Redesigning a Helical Minibinder against an RHS Repeat Protein

Target, RHS repeat domain-containing protein from unclassified Exiguobacterium: YTWDALGNLTAIQETGGTKAWQFTYDEQGRRIEKRGPNGTIRFHYDGDSNRLLAETDAQGNYIREYVYGANHLLVGLKVDGSWYNYHRNYRGDIVAITDETGTLAAEYTYDSWGKPVTKNVNDEKINDQPIRYASYYYDEDLKLYYLMARYYHPEHAV
Starting binder, a 92-residue minibinder: SEFERVREELREAIEEVQDIFFNFFPEQKEVYERRFDRVMNNMTGLDFARDFRDAMREMKRDLKEAAKAGDAHEILQLMMSPRLMSYLNAFQ

Predicted starting complex, target first:
């Protein structure tokens, strides 16, 4: 594991293997790029906020687009022209995803710390969607959550 | 008061959790000390303090097991767990 001076995770190297990951951050401390064995993901946010709007490849092609409702609550996901709805329990964990017809597309369960326990995906388009426990971003290939609250943002100061 | 007693119990559990974190990831010490100090200085409510204390006691048990196995990745998973972050960010 490699860290920058601000405490951000910048690199992971697989012990005894060839897999490596690299992460790039903006001046606000938000993750803007993830490079790994499965390619590159670029992260696009809503202005200076921590709301993730979209993920693209290195060429700018959309991978996933996120839909927010009133009060900036994440409510949906758009992949390749298809729309999906997130379903939460009382804590805000993503427990299910349905397609536009209301058909179950995915289900998730977690342990008490948010570690994924079960994943049942019925629609391949969303197999890799990352929003999980408490609506945080889960990097499944790393088995780690990316937690945007590592740094103080001046616009969030009260 | 009951709040002060629970807050002191919470501080003790946090110190034990931090000892394990920083033994495995010493470069994270300043960041995590600042995060824990922020919530400890700003938190209110007996229910929150009890929940946080109980969670830190639970985490300590899981951290001790991971540390005995030398499982640094499990330590990191707990350090970066969304449940821990929900407590650390509760009074931001």
């Amino acid at each position: 594991y490699t860290w920058d001076a601000l405490g951000n995770l910048t690199a992971i190297q697989e012990t005894g293997g060839t897999k490596a990951w690299q992460f790039t951050y903006d001046e606000q401390g938000r993750r803007i790029e993830k490079r790994g064995p499965n390619g590159t993901i670029r992260f696009h946010y809503d202005g200076d906020s921590n709301r993730l709007l979209a993920e693209t490849d290195a060429q700018g092609n959309y991978i996933r687009e996120y839909v927010y409702g009133a009060n900036h609550l994440l409510v949906g996901l758009k992949v390749d022209g298809s729309w999906y709805n997130y379903h939460r329990n009382y804590r805000g964990d993503i427990v299910a995803i349905t397609d536009e017809t209301g058909t179950l597309a995915a289900e998730y369960t977690y342990d008490s710390w948010g570690k994924p326990v079960t994943k049942n995906v019925n629609d391949e388009k969303i197999n890799d969607q990352p929003i999980r426990y408490a609506s945080y971003y889960y990097d499944e290939d790393l088995k780690l959550y990316y937690l945007m609250a590592r740094y103080y943002h001046p616009e969030h100061a009260v | 008061s009951e709040f002060e007693r629970v807050r002191e119990e919470l501080r003790e559990a946090i110190e034990e959790v931090q000892d394990i974190f920083f033994n495995f990831f010493p470069e994270q010490k300043e960041v995590y000390e600042r995060r824990f100090d922020r919530v400890m200085n700003n938190m209110t409510g007996l229910d929150f303090a009890r929940d946080f204390r109980d969670a830190m006691r639970e985490m300590k048990r899981d951290l001790k097991e991971a540390a005995k196995a030398g499982d640094a990745h499990e330590i990191l998973q707990l350090m970066m767990s969304p449940r821990l972050m929900s407590y650390l960010n509760a009074f931001q």

The target belongs to a family of repeat proteins common in bacteria. The structures and outcomes described here were all computed; no experiment has tested any of them. Residues are numbered along each chain as shown.

The site on the target combines aromatic and aliphatic side chains with exposed backbone. Tyr1, Trp3, Leu6 and Gly7 lie near the start of the chain; Ser112, Trp113, Gly114 and Lys115 form a loop; Tyr133, Tyr136, Lys143, Leu144 and Tyr145 lie in strands; and Leu147, Met148 and Ala149 form another loop. The starting binder meets this surface mainly through helices 2 to 5. Its Leu76 sits against target Tyr1, Trp3 and Leu144, its Pro82 against Tyr133, Tyr136 and Tyr145, and its Glu74 forms a salt bridge with Lys115.

In each trial, mutations were made in the parent sequence, meaning the best design so far. At first this was the starting binder.

Trial 1. The mutations L78R, in helix 4, and P82Q, at helix 5, were made together. The double mutant was inferior to the parent sequence by the score. In the parent, binder Leu78 packed on target Trp113, and Pro82 on Tyr133, Tyr136 and Tyr145. The mutant could not be placed reliably on the target, so no new contacts can be described. Both changes put polar groups where nonpolar ones had met aromatic rings, a likely cost, though the pair cannot be separated. The parent was kept.

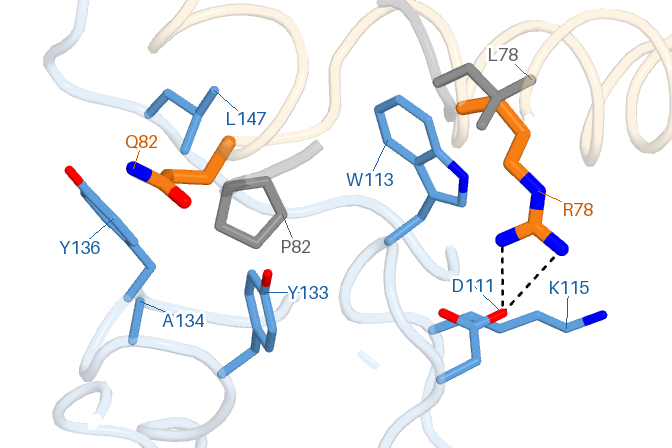
Close-up of P82Q and L78R, with the old side chains in gray, the new ones in orange and target residues, including Trp113, Tyr133 and Tyr136, in blue. Each close-up shows one of several predicted models, with close polar atoms joined by dashes; the text counts only contacts that most of the models share.

Trial 2. P82E was combined with R83Y, its neighbor in helix 5. The predicted effect was negative, and the parent sequence stayed as it was. Pro82 had rested on three target tyrosines, while Arg83 had hydrogen-bonded to the backbone of Ser112 and packed on Trp113. No dependable arrangement emerged for the mutant. A charged glutamate is probably a poor substitute for proline among tyrosine rings, but the share owed to R83Y is unknown.

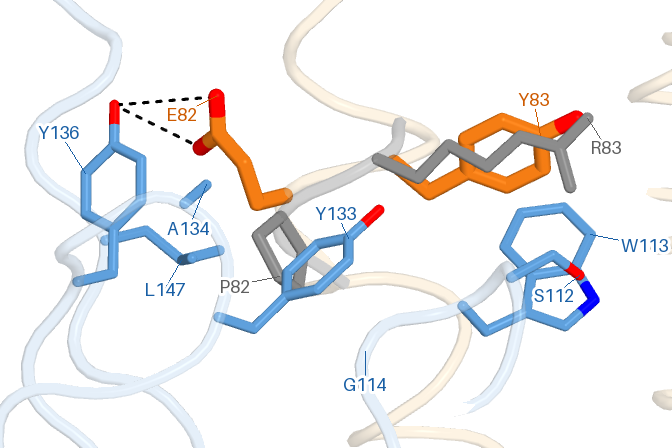
Close-up of P82E and R83Y, with target residues Ser112, Trp113, Tyr133 and Tyr136.

Trial 3. P82W was made alone. By the score it was inferior to the parent sequence, which therefore remained in use. This mutation kept position 82 nonpolar but replaced a compact proline with a much larger aromatic side chain. The model gave no trustworthy view of how the tryptophan would meet Tyr133, Tyr136 and Tyr145. Its bulk may be too great for the space that proline had filled.

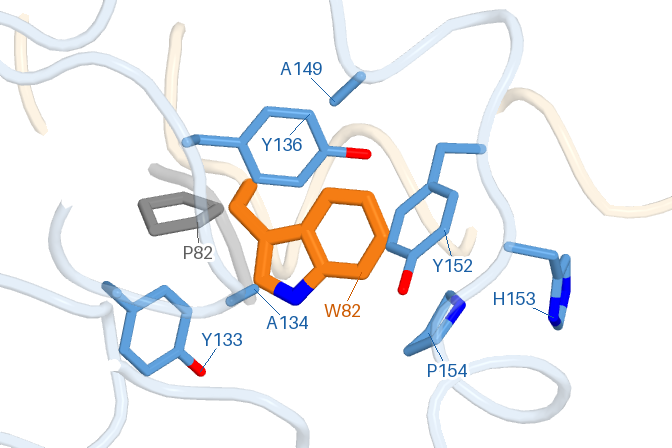
Close-up of P82W, with target residues Tyr133, Tyr136, Ala149 and His153.

Trial 4. L76Y, in helix 4, was introduced with R83M, in helix 5. The double mutant was predicted to bind more weakly, and neither mutation was carried forward. Leu76 had packed on target Tyr1, Trp3 and Leu144; Arg83 had reached the Ser112 backbone and Trp113. The new contacts could not be resolved. Methionine cannot supply arginine's side-chain hydrogen bond, which may have contributed, but the effect of L76Y is not isolated here.

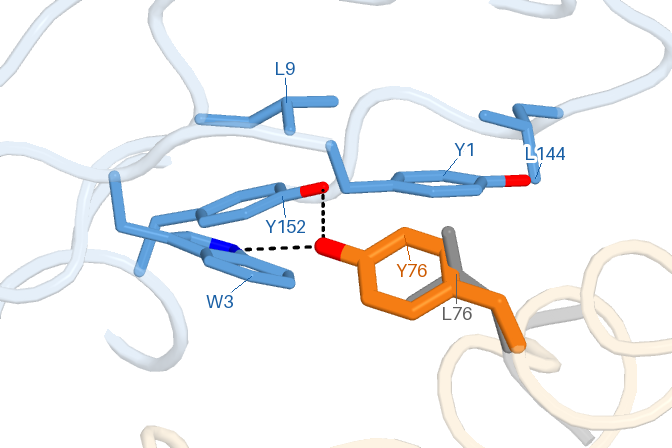
Close-up of L76Y, with target residues Tyr1, Trp3 and Leu144.

Trial 5. The mutations were E58P, within helix 3, and R83T. Together they were inferior by the score, so the parent sequence was unchanged. Glu58 had hydrogen-bonded to target Ser112 and Trp113 and packed on the latter, close to where Arg83 also made contact. The mutant's pose was too uncertain to interpret. Proline tends to disrupt the interior of a helix and has no polar side chain to replace glutamate's, a plausible source of trouble, although R83T changed at the same time.

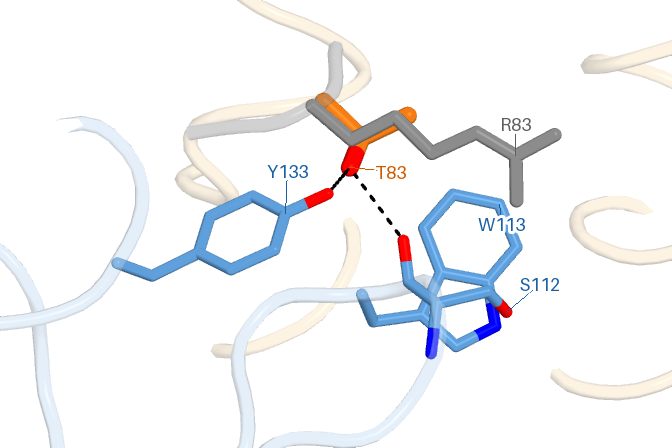
Close-up of R83T, with target residues Ser112, Trp113 and Tyr133.

Trial 6. L76S was tested by itself. The predicted effect was negative, and leucine was retained. Here the loss can be assigned to position 76, where Leu76 had covered parts of target Tyr1, Trp3 and Leu144. The mutant complex was not modelled with enough certainty to show what serine does there. Serine is smaller and polar, so it probably gives up much of the nonpolar contact that leucine provided.

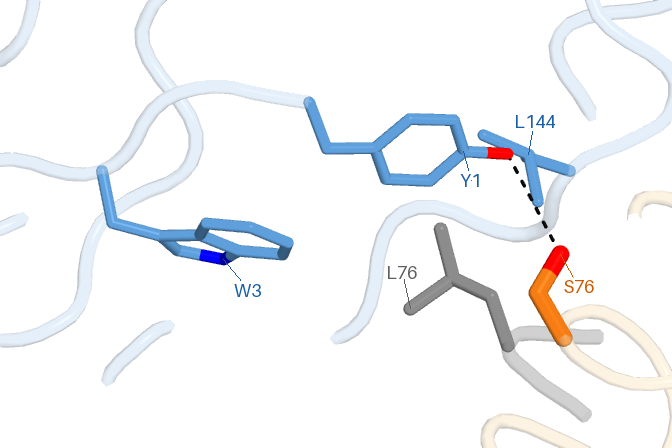
Close-up of L76S, with target residues Tyr1, Trp3 and Leu144.

Trial 7. Q28W, in helix 2, was paired with E58V, in helix 3. This pair was predicted to bind more weakly than the parent sequence, which was kept. Gln28 had packed on target Trp3, and Glu58 had hydrogen-bonded to Ser112 and Trp113. No clear position for the mutant could be read from the model. Valine cannot make glutamate's side-chain hydrogen bonds, one possible reason for the decline, but the large tryptophan at position 28 may also have mattered.

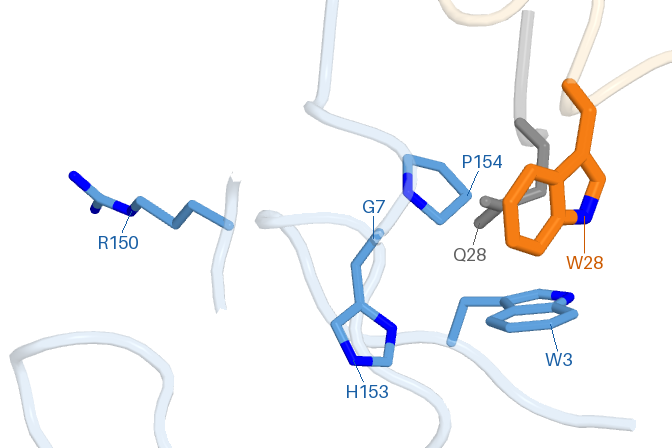
Close-up of Q28W, with target residues Trp3, Gly7 and Arg150.

Trial 8. R35W, in helix 2, and R83Q, in helix 5, were made together. By the score the result was inferior, and both arginines stayed. Arg35 had only marginal contact with target Ala149 and Tyr151, whereas Arg83 had bonded to the Ser112 backbone and packed on Trp113. Since the mutant's placement was unreliable, the contacts do not show which change did the harm. Glutamine is polar but shorter than arginine and uncharged, so it may not have replaced arginine's reach.

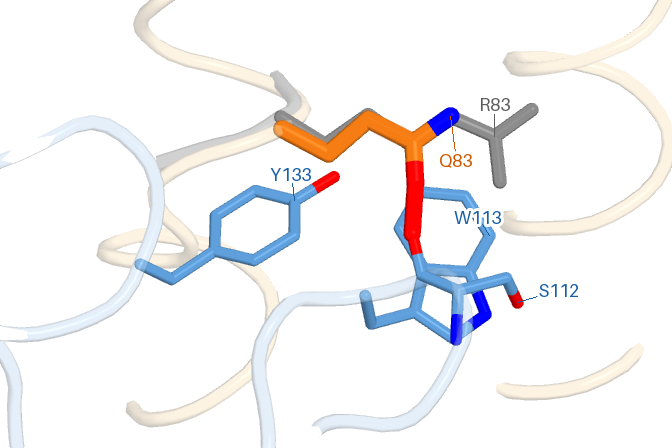
Close-up of R83Q, with target residues Ser112, Trp113 and Tyr133.

Trial 9. Q28M was combined with Q92H, near the end of the chain. The score was about the same as that of the parent sequence, and the parent was retained. Met28 still packed on target Trp3 and added contact with Gly7. Position 92 had no steady contact before or after. Methionine, flexible and nonpolar, can plausibly lie against tryptophan much as glutamine's chain did, which would fit a neutral result.

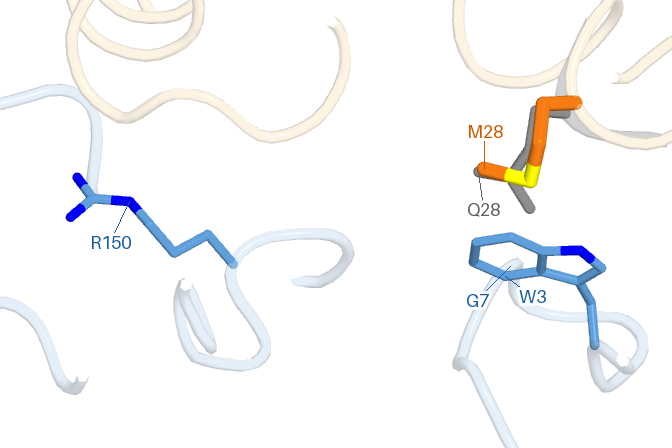
Close-up of Q28M, with target residues Trp3, Gly7 and Arg150.

Trial 10. Q77Y, in helix 4, and M85F, in helix 5, were introduced together. The double mutant was superior by the score and became the new parent sequence. Gln77 had hydrogen-bonded to the backbone of target Lys143 and packed on Leu144. Tyr77 instead bonded to the backbone of Trp113 and Lys115 and packed on both, as well as on Leu144 and Tyr145. Phe85 kept Met85's contact with Leu147 and added Tyr136 and Tyr151. Larger aromatic surfaces probably helped, outweighing the loss of hydrogen bonds from Glu27 to Trp3 and from His73 to Tyr1. The two mutations' shares are unknown.

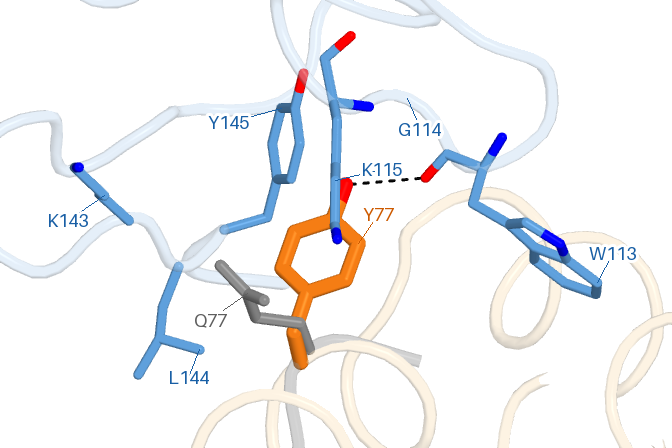
Close-up of Q77Y, with target residues Trp113, Lys115, Leu144 and Tyr145.

Trial 11. S86D, in helix 5, was the only change. It was predicted to bind more tightly, and aspartate was carried forward. Ser86 had made no steady contact with the target; Asp86 hydrogen-bonded to Tyr136 and packed on it. The longer, charged side chain could therefore engage a tyrosine that serine had not, the likeliest reason for the gain. Binder Met80 also came to rest on Trp3.

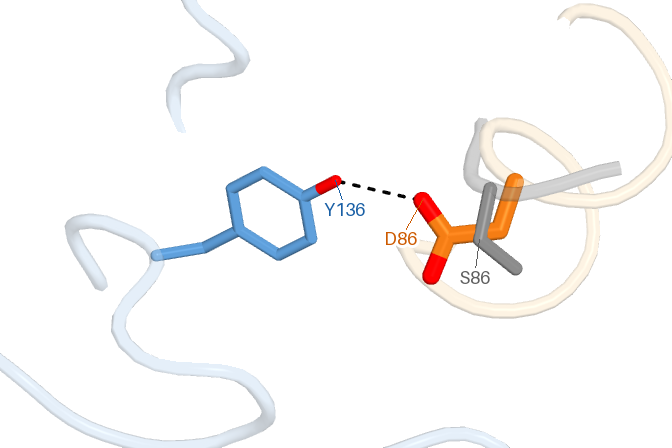
Close-up of S86D, with target residue Tyr136.

Trial 12. D62K, in helix 3, was made with F91Y, in the loop near the end of the chain. The predicted effect was positive and large, and both mutations entered the parent sequence. Asp62 had hydrogen-bonded to target Trp113; Lys62 gave up that bond but packed on the ring. Lysine's longer chain, with its positive charge, probably suits this aromatic surface better. Position 91 had no steady contact in either form, so its contribution is unexplained. Elsewhere, Gln28 gained a hydrogen bond to the Gly7 backbone and Ala55 packed on Trp113, while Glu58 lost its bond to Ser112.

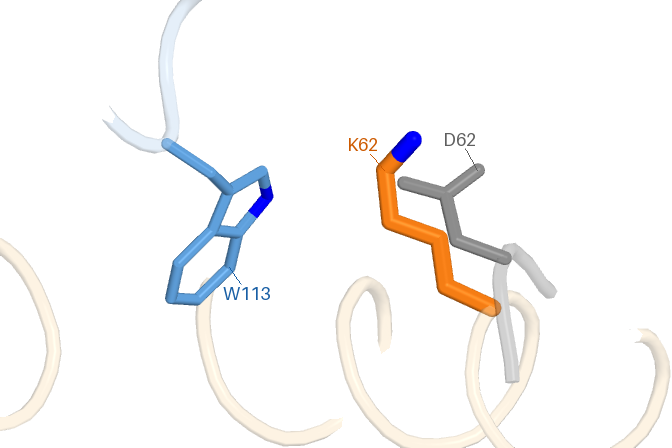
Close-up of D62K, with target residue Trp113.

Trial 13. K62E and Q92R were tested together. The pair was inferior to the new parent sequence, so Lys62 and Gln92 remained. Glu62 had only slight contact with target Trp113, where Lys62 had packed. Arg92 gained contact with Tyr151, and Glu58 recovered its bond to Ser112, but Gln28 lost its bond to Gly7 and Ala55 its packing on Trp113. Replacing a positive side chain with a negative one beside Trp113 may explain the decline, although Q92R was not tested separately.

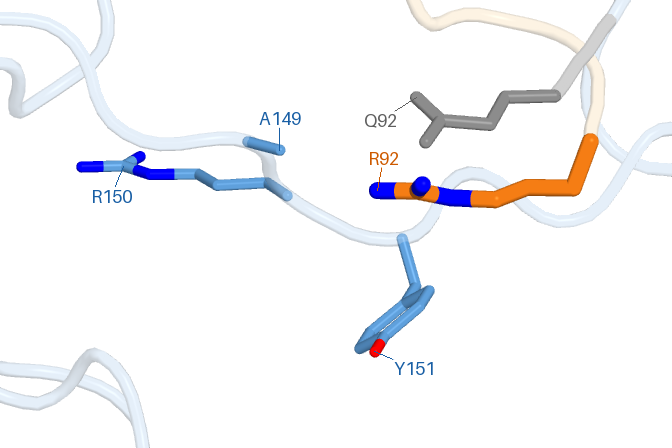
Close-up of Q92R, with target residues Ala149, Arg150 and Tyr151.

Trial 14. M56L, in helix 3, accompanied Y77W, in helix 4. The double mutant was far inferior by the score, and neither change was kept. Tyr77 had by now hydrogen-bonded to the backbone of target Trp113, Gly114 and Lys115. Trp77 still packed on Gly114, Lys115, Leu144 and Tyr145 but lost those bonds and the contact with Trp113. Missing hydrogen bonds are a plausible cause. Met56 had been only a marginal neighbor of Trp113, and Leu56 made no steady contact.

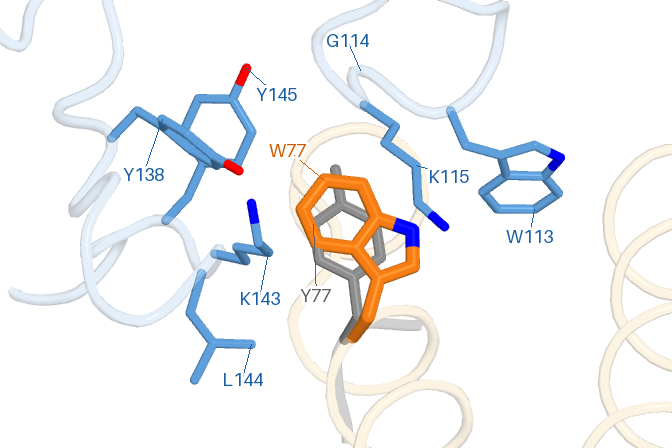
Close-up of Y77W, with target residues Trp113, Gly114, Lys115 and Leu144.

Trial 15. E27D, in helix 2, was paired with M80N, in helix 4. The mutant was predicted to bind more weakly, and the parent sequence was left alone. Asp27 still packed on target Trp3. Asn80 gained a hydrogen bond to the Tyr145 backbone in place of Met80's faint contacts with Trp3, Tyr145 and Leu147. Gln28 lost its bond to the Gly7 backbone, and Phe85 its contact with Ala149. These losses may have outweighed the new bond, but the contacts do not settle the matter.

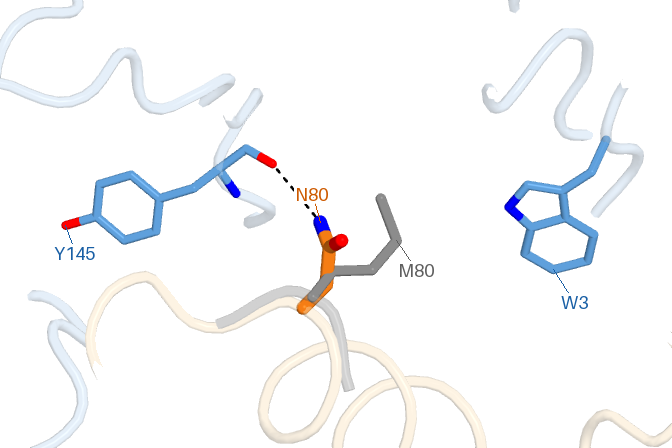
Close-up of M80N, with target residues Trp3 and Tyr145.

Trial 16. The mutations were Y77A and D86E. Their combined predicted effect was strongly negative, and the parent sequence stood. Ala77 barely reached target Lys143 and Leu144, losing tyrosine's backbone hydrogen bonds and broad packing. Glu86 kept its contact with Tyr136 but not the hydrogen bond. Alanine's small side chain cannot replace tyrosine's ring and hydroxyl, probably a substantial loss, though D86E may have added to it.

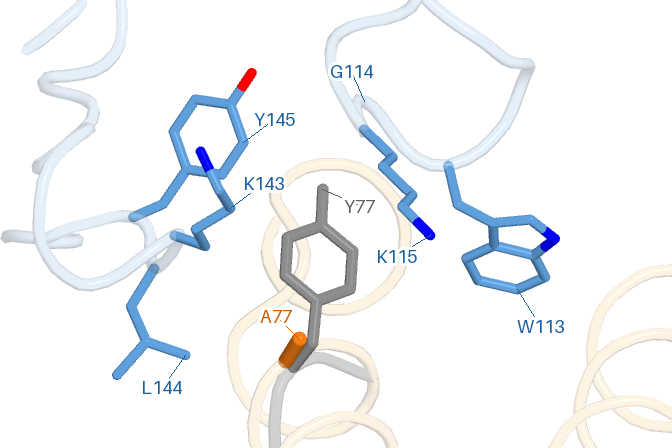
Close-up of Y77A, with target residues Trp113, Gly114, Lys115 and Leu144.

Trial 17. A55I, in helix 3, was made with L76W, in helix 4. By the score the pair was far inferior, and the parent sequence was retained. Yet Ile55 still packed on target Trp113, and Trp76 on the same Tyr1, Trp3 and Leu144 as leucine. The damage appeared elsewhere: Gln28 lost its bond to Gly7, and Tyr77 lost its packing on Trp113 and its bond to Gly114. Both new side chains are bulkier, so they may have shifted the helices slightly, but the contacts do not prove it.

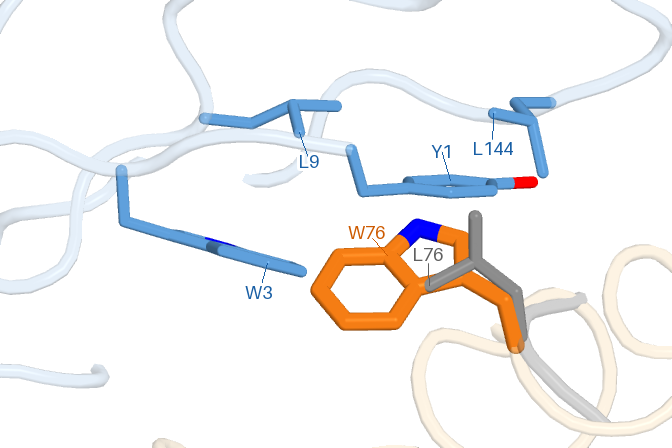
Close-up of L76W, with target residues Tyr1, Trp3 and Leu144.

Trial 18. K62A, in helix 3, was combined with F85N, in helix 5. The double mutant was far inferior by the score, and both parent residues were kept. Ala62 no longer made steady contact with target Trp113, and Ala55 lost its packing there too. Asn85 hydrogen-bonded to Tyr136 and stayed on Leu147, but gave up Phe85's contacts with Met148 and Ala149. Both mutations removed side-chain bulk from the interface, a likely reason for the drop, with the shares unresolved.

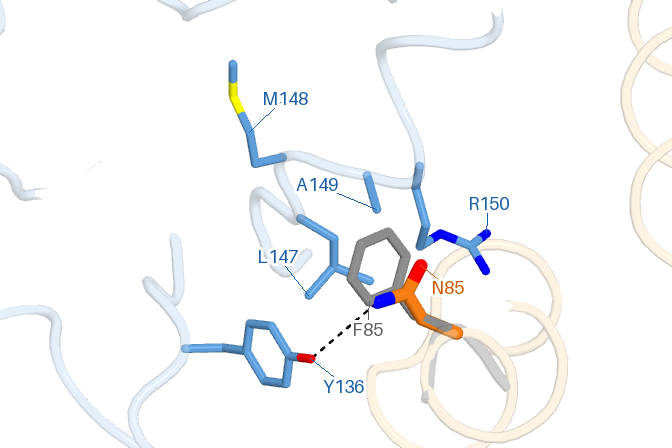
Close-up of F85N, with target residues Tyr136, Leu147, Met148 and Ala149.

The best design overall was the one from trial 12, which carries Q77Y, M85F, S86D, D62K and F91Y. It is predicted to bind far more tightly than the starting binder.

Final binder sequence: SEFERVREELREAIEEVQDIFFNFFPEQKEVYERRFDRVMNNMTGLDFARDFRDAMREMKRKLKEAAKAGDAHEILYLMMSPRLFDYLNAYQ

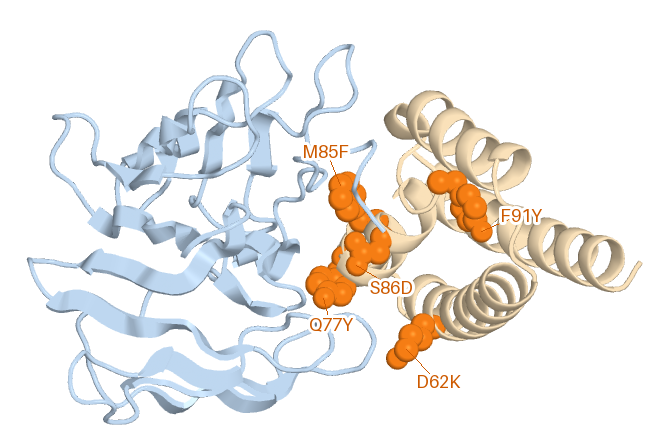
The whole final complex, with the target in pale blue, the binder in pale orange and the side chains that differ from the start shown as orange spheres.

The predictions favor a binder that covers this target's aromatic patches with well-fitted nonpolar side chains and reaches its exposed backbone with hydrogen bonds. At position 76, facing Tyr1, Trp3 and Leu144, they favor leucine: serine was inferior alone, and tyrosine and tryptophan were inferior in pairs. At position 82, among Tyr133, Tyr136 and Tyr145, compact proline is favored over tryptophan, tested alone, and over glutamine and glutamate, tested in pairs.

Position 77 appears to need both an aromatic ring and a group that can hydrogen-bond to the backbone of the 113 to 115 loop. Tyrosine offers both, whereas tryptophan and alanine lost those bonds in far inferior pairs. Beside Trp113, position 62 seems to favor a long, positive lysine over acidic or very small side chains, and position 85 a broad phenylalanine against Tyr136 and the 147 to 149 loop, though neither was tested alone. Aspartate at position 86, facing Tyr136, has the clearest support among the gains, since it was made alone.

Arginine at position 83 is best left in place, as all four replacements came in inferior pairs; the same caution applies to Glu58. Position 28 looks more tolerant, since methionine there left the score about level. The things to avoid are polar or undersized side chains where the target is aromatic, oversized ones where the fit is already close, and changes that give up hydrogen bonds to the target's backbone.